The target was the large ribosomal subunit protein uL18 from the Patescibacteria group.

Target sequence: MKTKNEKRLRRKLRIRAKVSGTKDRPRMAVFRSNTSLYVQMIDDGTGRTLMAASIKGASMVNAKKLGTDIVVLAKKHHIKAVVFDRGGYRYHGVVKVLADAVREGGLLV

Starting nanobody, numbered sequentially along the chain: QVQLVESGGGSVQAGGSLRLSCAASGYTDRIVEMAWFRQAPGKGDERVAVILTRFRKPNYADSVKGRFTISQDNAKNTVYLQMNSLKPEDTALYYCASLTVGLLSGDYDNWGQGTQVTVSS

All the structures and binding effects described here were predicted by computer, and none was measured.

## Candidate 1: Y108H

The Y108H substitution, in the binder's CDR3, was predicted to diminish binding sharply. Tyr108 had rested against the target's Arg48 and hydrogen-bonded to it. With histidine's smaller ring in its place, the nanobody had no reliable binding pose. The starting design remained the template, the best design so far and the base for the next substitution.

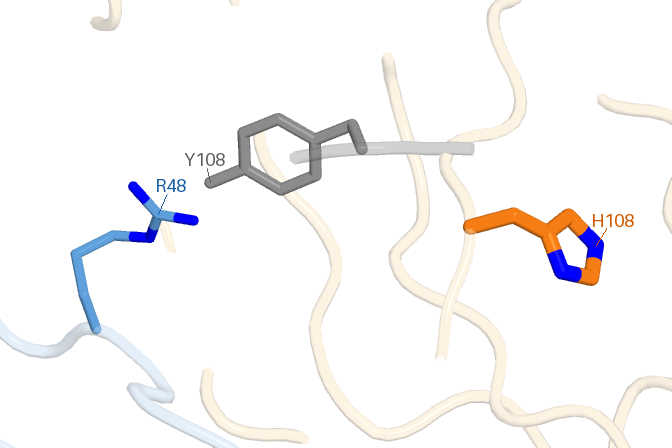
Y108H overlaid on the template's pose near Arg48, with the old side chain in gray, the new one in orange and the target in blue. Dashes in these pictures mark polar contacts in a single prediction; a bond that most other predictions lack is treated as absent in the text.

## Candidate 2: E33K

Predicted affinity fell steeply with E33K in CDR1. The binder's Glu33 had lain against the target's Arg48, formed a salt bridge with it, and hydrogen-bonded to the backbone and side chain of neighboring Thr49. Lysine reversed the charge, probably turning attraction into repulsion, and no dependable complex emerged.

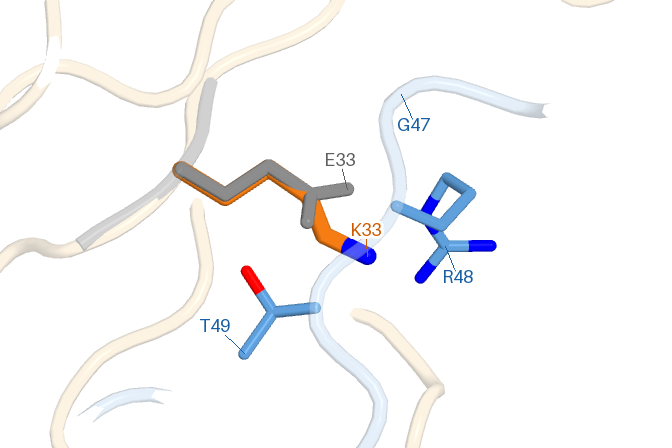
E33K overlaid on the template's pose, with the target's Gly47, Arg48 and Thr49.

## Candidate 3: R54W

R54W, in CDR2, was expected to hurt binding. Arg54 had leaned on the target's Phe31 and Tyr38 and hydrogen-bonded to the latter. Tryptophan still touched both rings but made no such bond. Nearby, the binder's Asp29 lost its backbone hydrogen bond to Tyr38, and its Val32 came away from the target's Gln40. The bulky indole may have been hard to fit without disturbing CDR1.

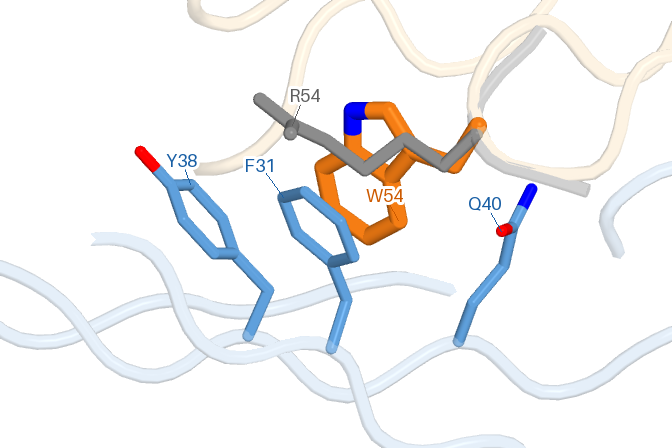
R54W beside the target's Phe31, Tyr38 and Gln40.

## Candidate 4: N59G

With N59G in CDR2, the nanobody was predicted to bind worse. Asn59 had sat against the target's Thr46 and Gly47, where a loop runs into a strand. Glycine, with no side chain, kept no lasting contact, and the bond from the binder's Asp29 to the target's Tyr38 also disappeared. The lost packing and a more flexible backbone could both have contributed.

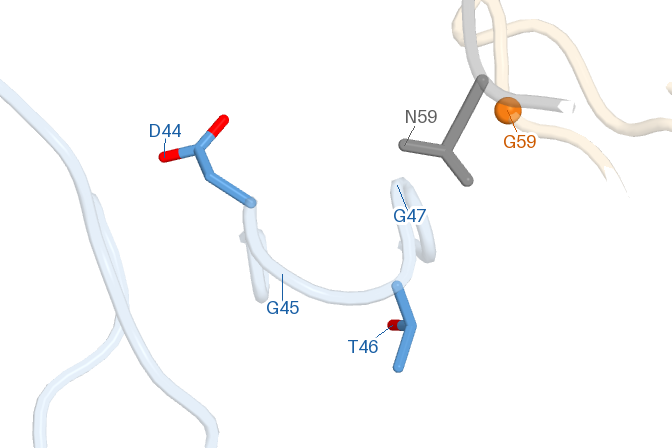
N59G next to the target's Asp44, Gly45, Thr46 and Gly47.

## Candidate 5: V32T

The CDR1 substitution V32T was predicted to diminish binding greatly. Val32 had nestled against the target's Gln40, whereas the threonine variant could not be placed on the target with confidence. The two side chains are nearly the same shape, with a hydroxyl replacing a methyl, which suggests that this spot needed a nonpolar group.

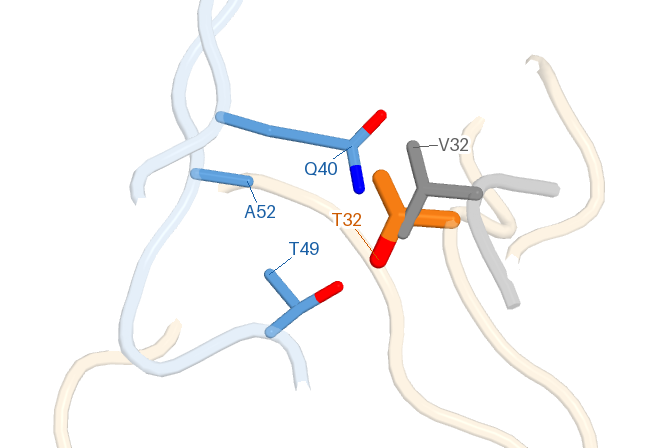
V32T with the target's Gln40, Thr49 and Ala52.

## Candidate 6: Y108D

Y108D was expected to hurt binding badly. An acid beside the target's Arg48 might look like an easy salt bridge, but the model found no convincing pose. Aspartate is much shorter than tyrosine and probably could replace neither its reach nor the broad surface it had laid against the arginine.

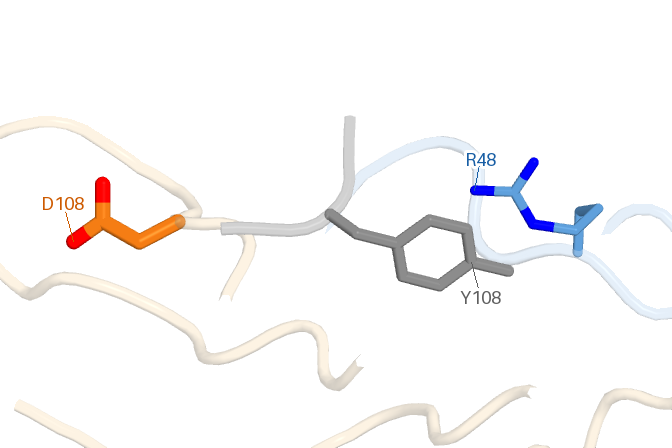
Y108D overlaid on the template's pose near the target's Arg48.

## Candidate 7: S105K

S105K, in CDR3, was predicted to boost binding. Ser105 had only grazed the target's Thr49, Leu50 and Met51. The longer lysine reached His77 on a target helix and lay against it, so the gain may have come from added packing at an underused position. This candidate became the template.

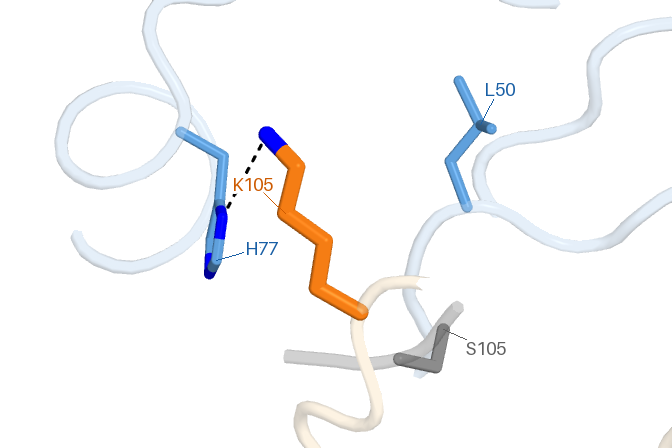
S105K near the target's Leu50 and His77, with the earlier binder overlaid on the new pose.

## Candidate 8: L52R

Predicted affinity dropped a long way with L52R in CDR2. Like the leucine, arginine touched the target's Ile42, and it added hydrogen bonds to Thr49 and the Gly47 backbone. Other new contacts joined the binder's Val32 to Tyr38, Glu33 to Gln40 and Arg47 to the Gly47 backbone.

However, Glu33 lost its salt bridge and packing with the target's Arg48, and the binder's Asp29 let go of Tyr38. The new positive charge seems to have disrupted a pairing worth more than the added hydrogen bonds.

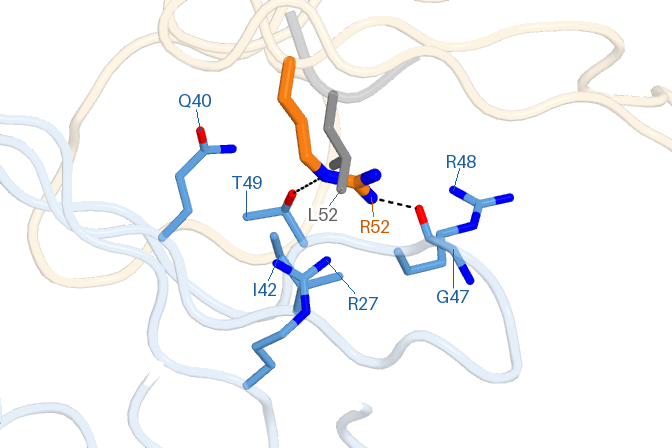
L52R among the target's Arg27, Gln40, Ile42, Gly47, Arg48 and Thr49.

## Candidate 9: Y108E

The nanobody carrying Y108E was predicted to bind far worse. Glutamate reaches farther than aspartate, yet it too gave no trustworthy pose. Negative charge was apparently no replacement for tyrosine's ring and hydrogen bond against the target's Arg48.

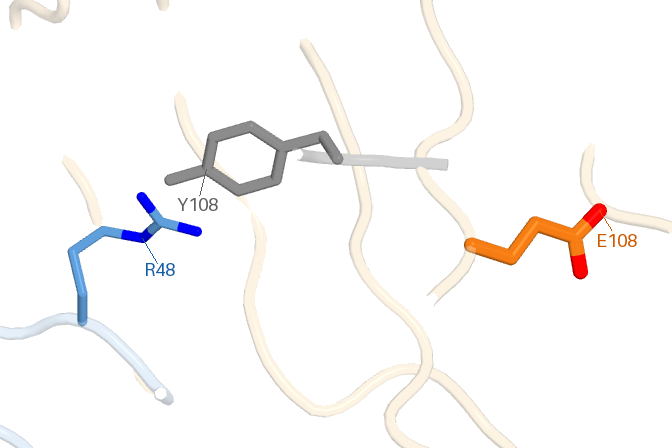
Y108E overlaid on the template's pose beside the target's Arg48.

## Candidate 10: V101E

V101E, in CDR3, was expected to hurt binding. In the template, Val101 touched the target's Tyr38, Ala53 and Ser54. Glutamate lay along Ala52 and Ala53 and hydrogen-bonded to Ser54, but left Tyr38. The binder's Asp29 and Arg54 also lost their hydrogen bonds to that tyrosine, and Val32 parted from the target's Gln40. A compact nonpolar residue probably held this region together better than a long, charged one.

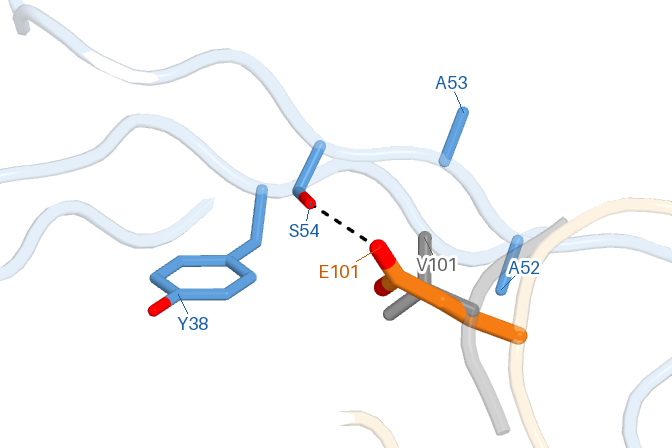
V101E with the target's Tyr38, Ala52, Ala53 and Ser54.

## Candidate 11: E33D

Predicted affinity fell with E33D. Aspartate kept the negative charge and hydrogen-bonded to the target's Gln40 and Thr49, but it gave up glutamate's salt bridge to Arg48 and its bond to the Thr49 backbone. The binder's Tyr108 and framework Arg47 lost hold of Arg48 as well. Glutamate's extra methylene may have been what let it reach the arginine and position it for those neighbors.

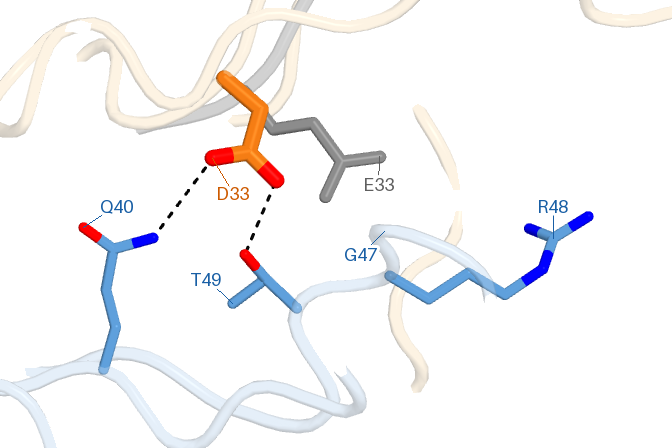
E33D beside the target's Gln40, Gly47, Arg48 and Thr49.

## Candidate 12: E33W

E33W was predicted to diminish binding severely. Tryptophan can stack on arginine, but here it yielded no credible complex. Large and uncharged, it could not form glutamate's salt bridge with the target's Arg48 and was unlikely to reproduce the hydrogen bonding to Thr49.

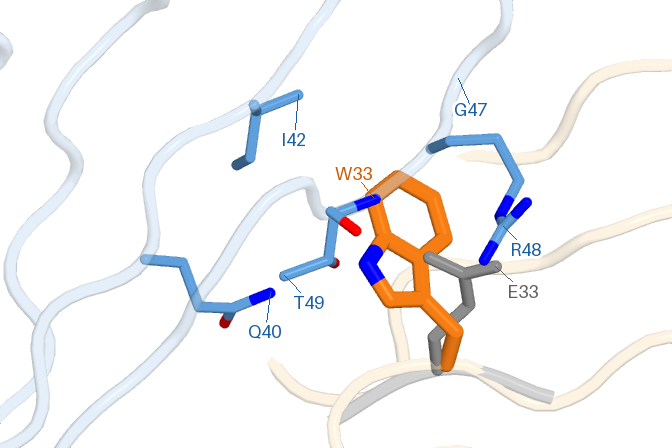
E33W overlaid on the template's pose, with the target's Gln40, Ile42, Gly47, Arg48 and Thr49.

## Candidate 13: R54K

Predicted affinity rose sharply with R54K. Lysine stayed against the target's Phe31 and Tyr38 but gave up arginine's hydrogen bond to Tyr38, so the contacts alone did not explain the gain. Tryptophan had lost the same bond with the opposite result. One possibility is that a slim, flexible, positively charged chain fitted these rings better than either bulkier residue. This candidate, carrying both S105K and R54K, became the template.

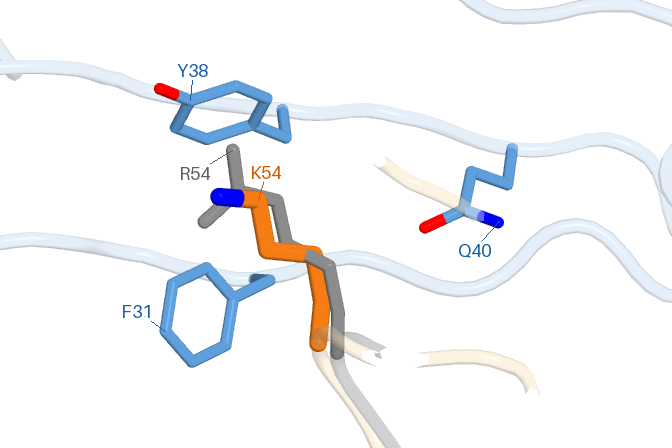
R54K with the target's Phe31, Tyr38 and Gln40.

## Candidate 14: Y108N

Y108N was expected to hurt binding greatly. Asparagine can form hydrogen bonds, but it is short and lacks the ring that tyrosine had set against the target's Arg48. The binder's placement became uncertain, suggesting that a neutral polar group served no better here than an acid.

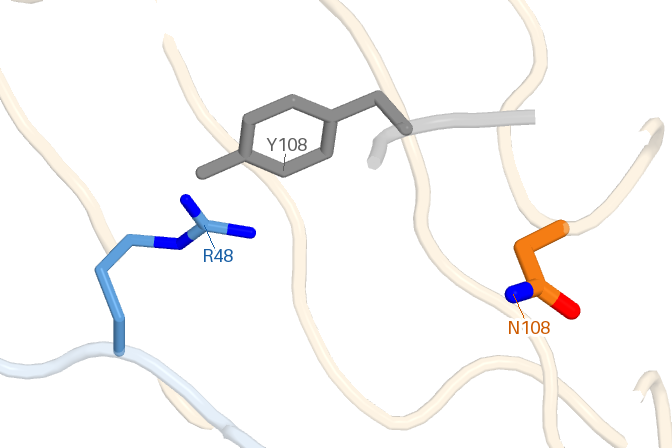
Y108N overlaid on the template's pose near the target's Arg48.

## Candidate 15: V32Q

With V32Q, the nanobody was predicted to bind much worse. In this template Val32 fitted against the target's Gln40 and Ala52, and the longer, polar glutamine left no well-defined pose. Together with the threonine result, this pointed to a preference for a small hydrophobic side chain.

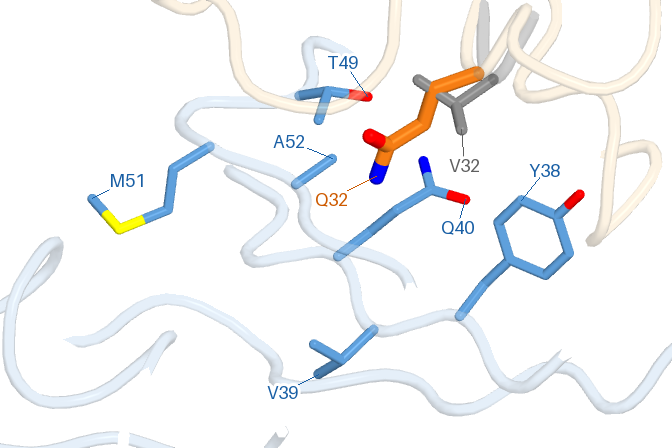
V32Q among the target's Tyr38, Val39, Gln40, Thr49, Met51 and Ala52.

## Candidate 16: Y108Q

Y108Q brought a large fall in predicted affinity. The binder shifted on the target, and glutamine made no stable contact where tyrosine had held Arg48. The binder's Glu33 also lost its salt bridge and packing with that arginine. Since E33D had likewise pulled Tyr108 off Arg48, the two binder residues appeared to support each other.

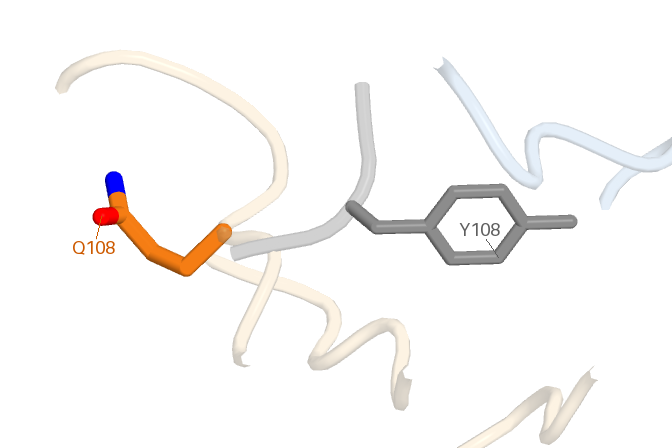
Y108Q, with the earlier binder overlaid on the new pose and no target residue near enough to draw.

## Candidate 17: E33D

E33D, now in the template containing Lys54, was predicted to diminish binding. Aspartate again hydrogen-bonded to the target's Gln40 and Thr49 while missing Arg48, and the binder's Tyr108 and Arg47 again lost their contacts with that arginine. This time Arg47 found a hydrogen bond to the backbone of the target's Thr46, which apparently did not compensate. The template kept its glutamate.

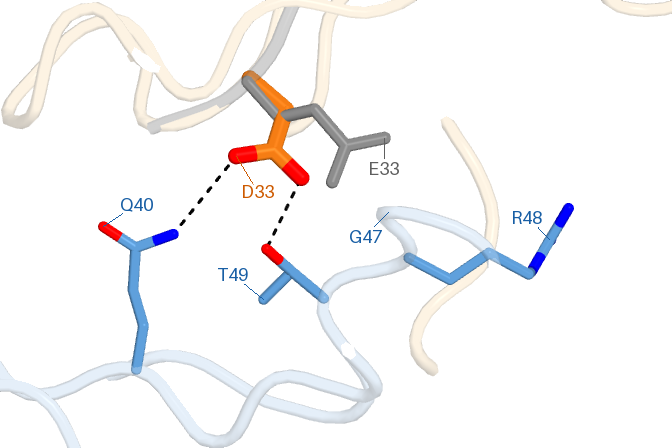
E33D near the target's Gln40, Gly47, Arg48 and Thr49.

## What the target wants from a binder

The best design was candidate 13, which combined S105K and R54K. Its interface was modelled with confidence, and it was predicted to bind far better than the starting nanobody.

Final sequence: QVQLVESGGGSVQAGGSLRLSCAASGYTDRIVEMAWFRQAPGKGDERVAVILTKFRKPNYADSVKGRFTISQDNAKNTVYLQMNSLKPEDTALYYCASLTVGLLKGDYDNWGQGTQVTVSS

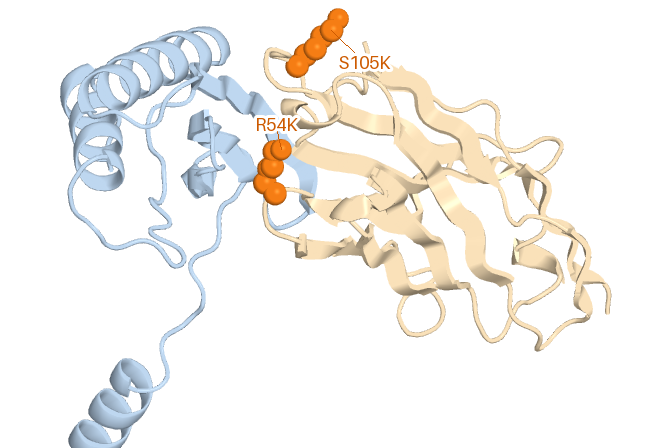
The whole final complex, with the target in pale blue, the binder in pale orange and the side chains changed by R54K and S105K as orange spheres.

The predictions favored a firm hold on the target's Arg48. That called for glutamate at binder position 33, long enough to form the salt bridge while bonding to Thr49, and tyrosine at 108 to supply a ring and a hydrogen bond. Every replacement tried at either position was expected to hurt.

Along the target's strands, the predictions favored nonpolar binder residues: Val32 against Gln40 and Ala52, Leu52 against Ile42, and Val101 against Tyr38, Ala53 and Ser54. Asn59 did better than glycine against the target's Thr46 and Gly47. Lysine was the preferred residue at 54, beside the target's Phe31 and Tyr38. It also beat serine at 105, although its contact with His77 was not retained in the final model, leaving the reason uncertain.

Other contacts persisted but were never tested by substitution. The binder's Phe55 covered a target patch including Ala29, Phe31 and Ile42, Lys57 formed a salt bridge with Asp44, Leu99 rested on Thr49, and the backbones of Asp29 and Gly102 bonded to Tyr38 and Ala52, respectively.

The predictions argued against polar or charged residues at binder positions 32, 52 and 101, a bulky ring at 54, and anything that loosened the hold on the target's Arg48, even when it brought new hydrogen bonds elsewhere.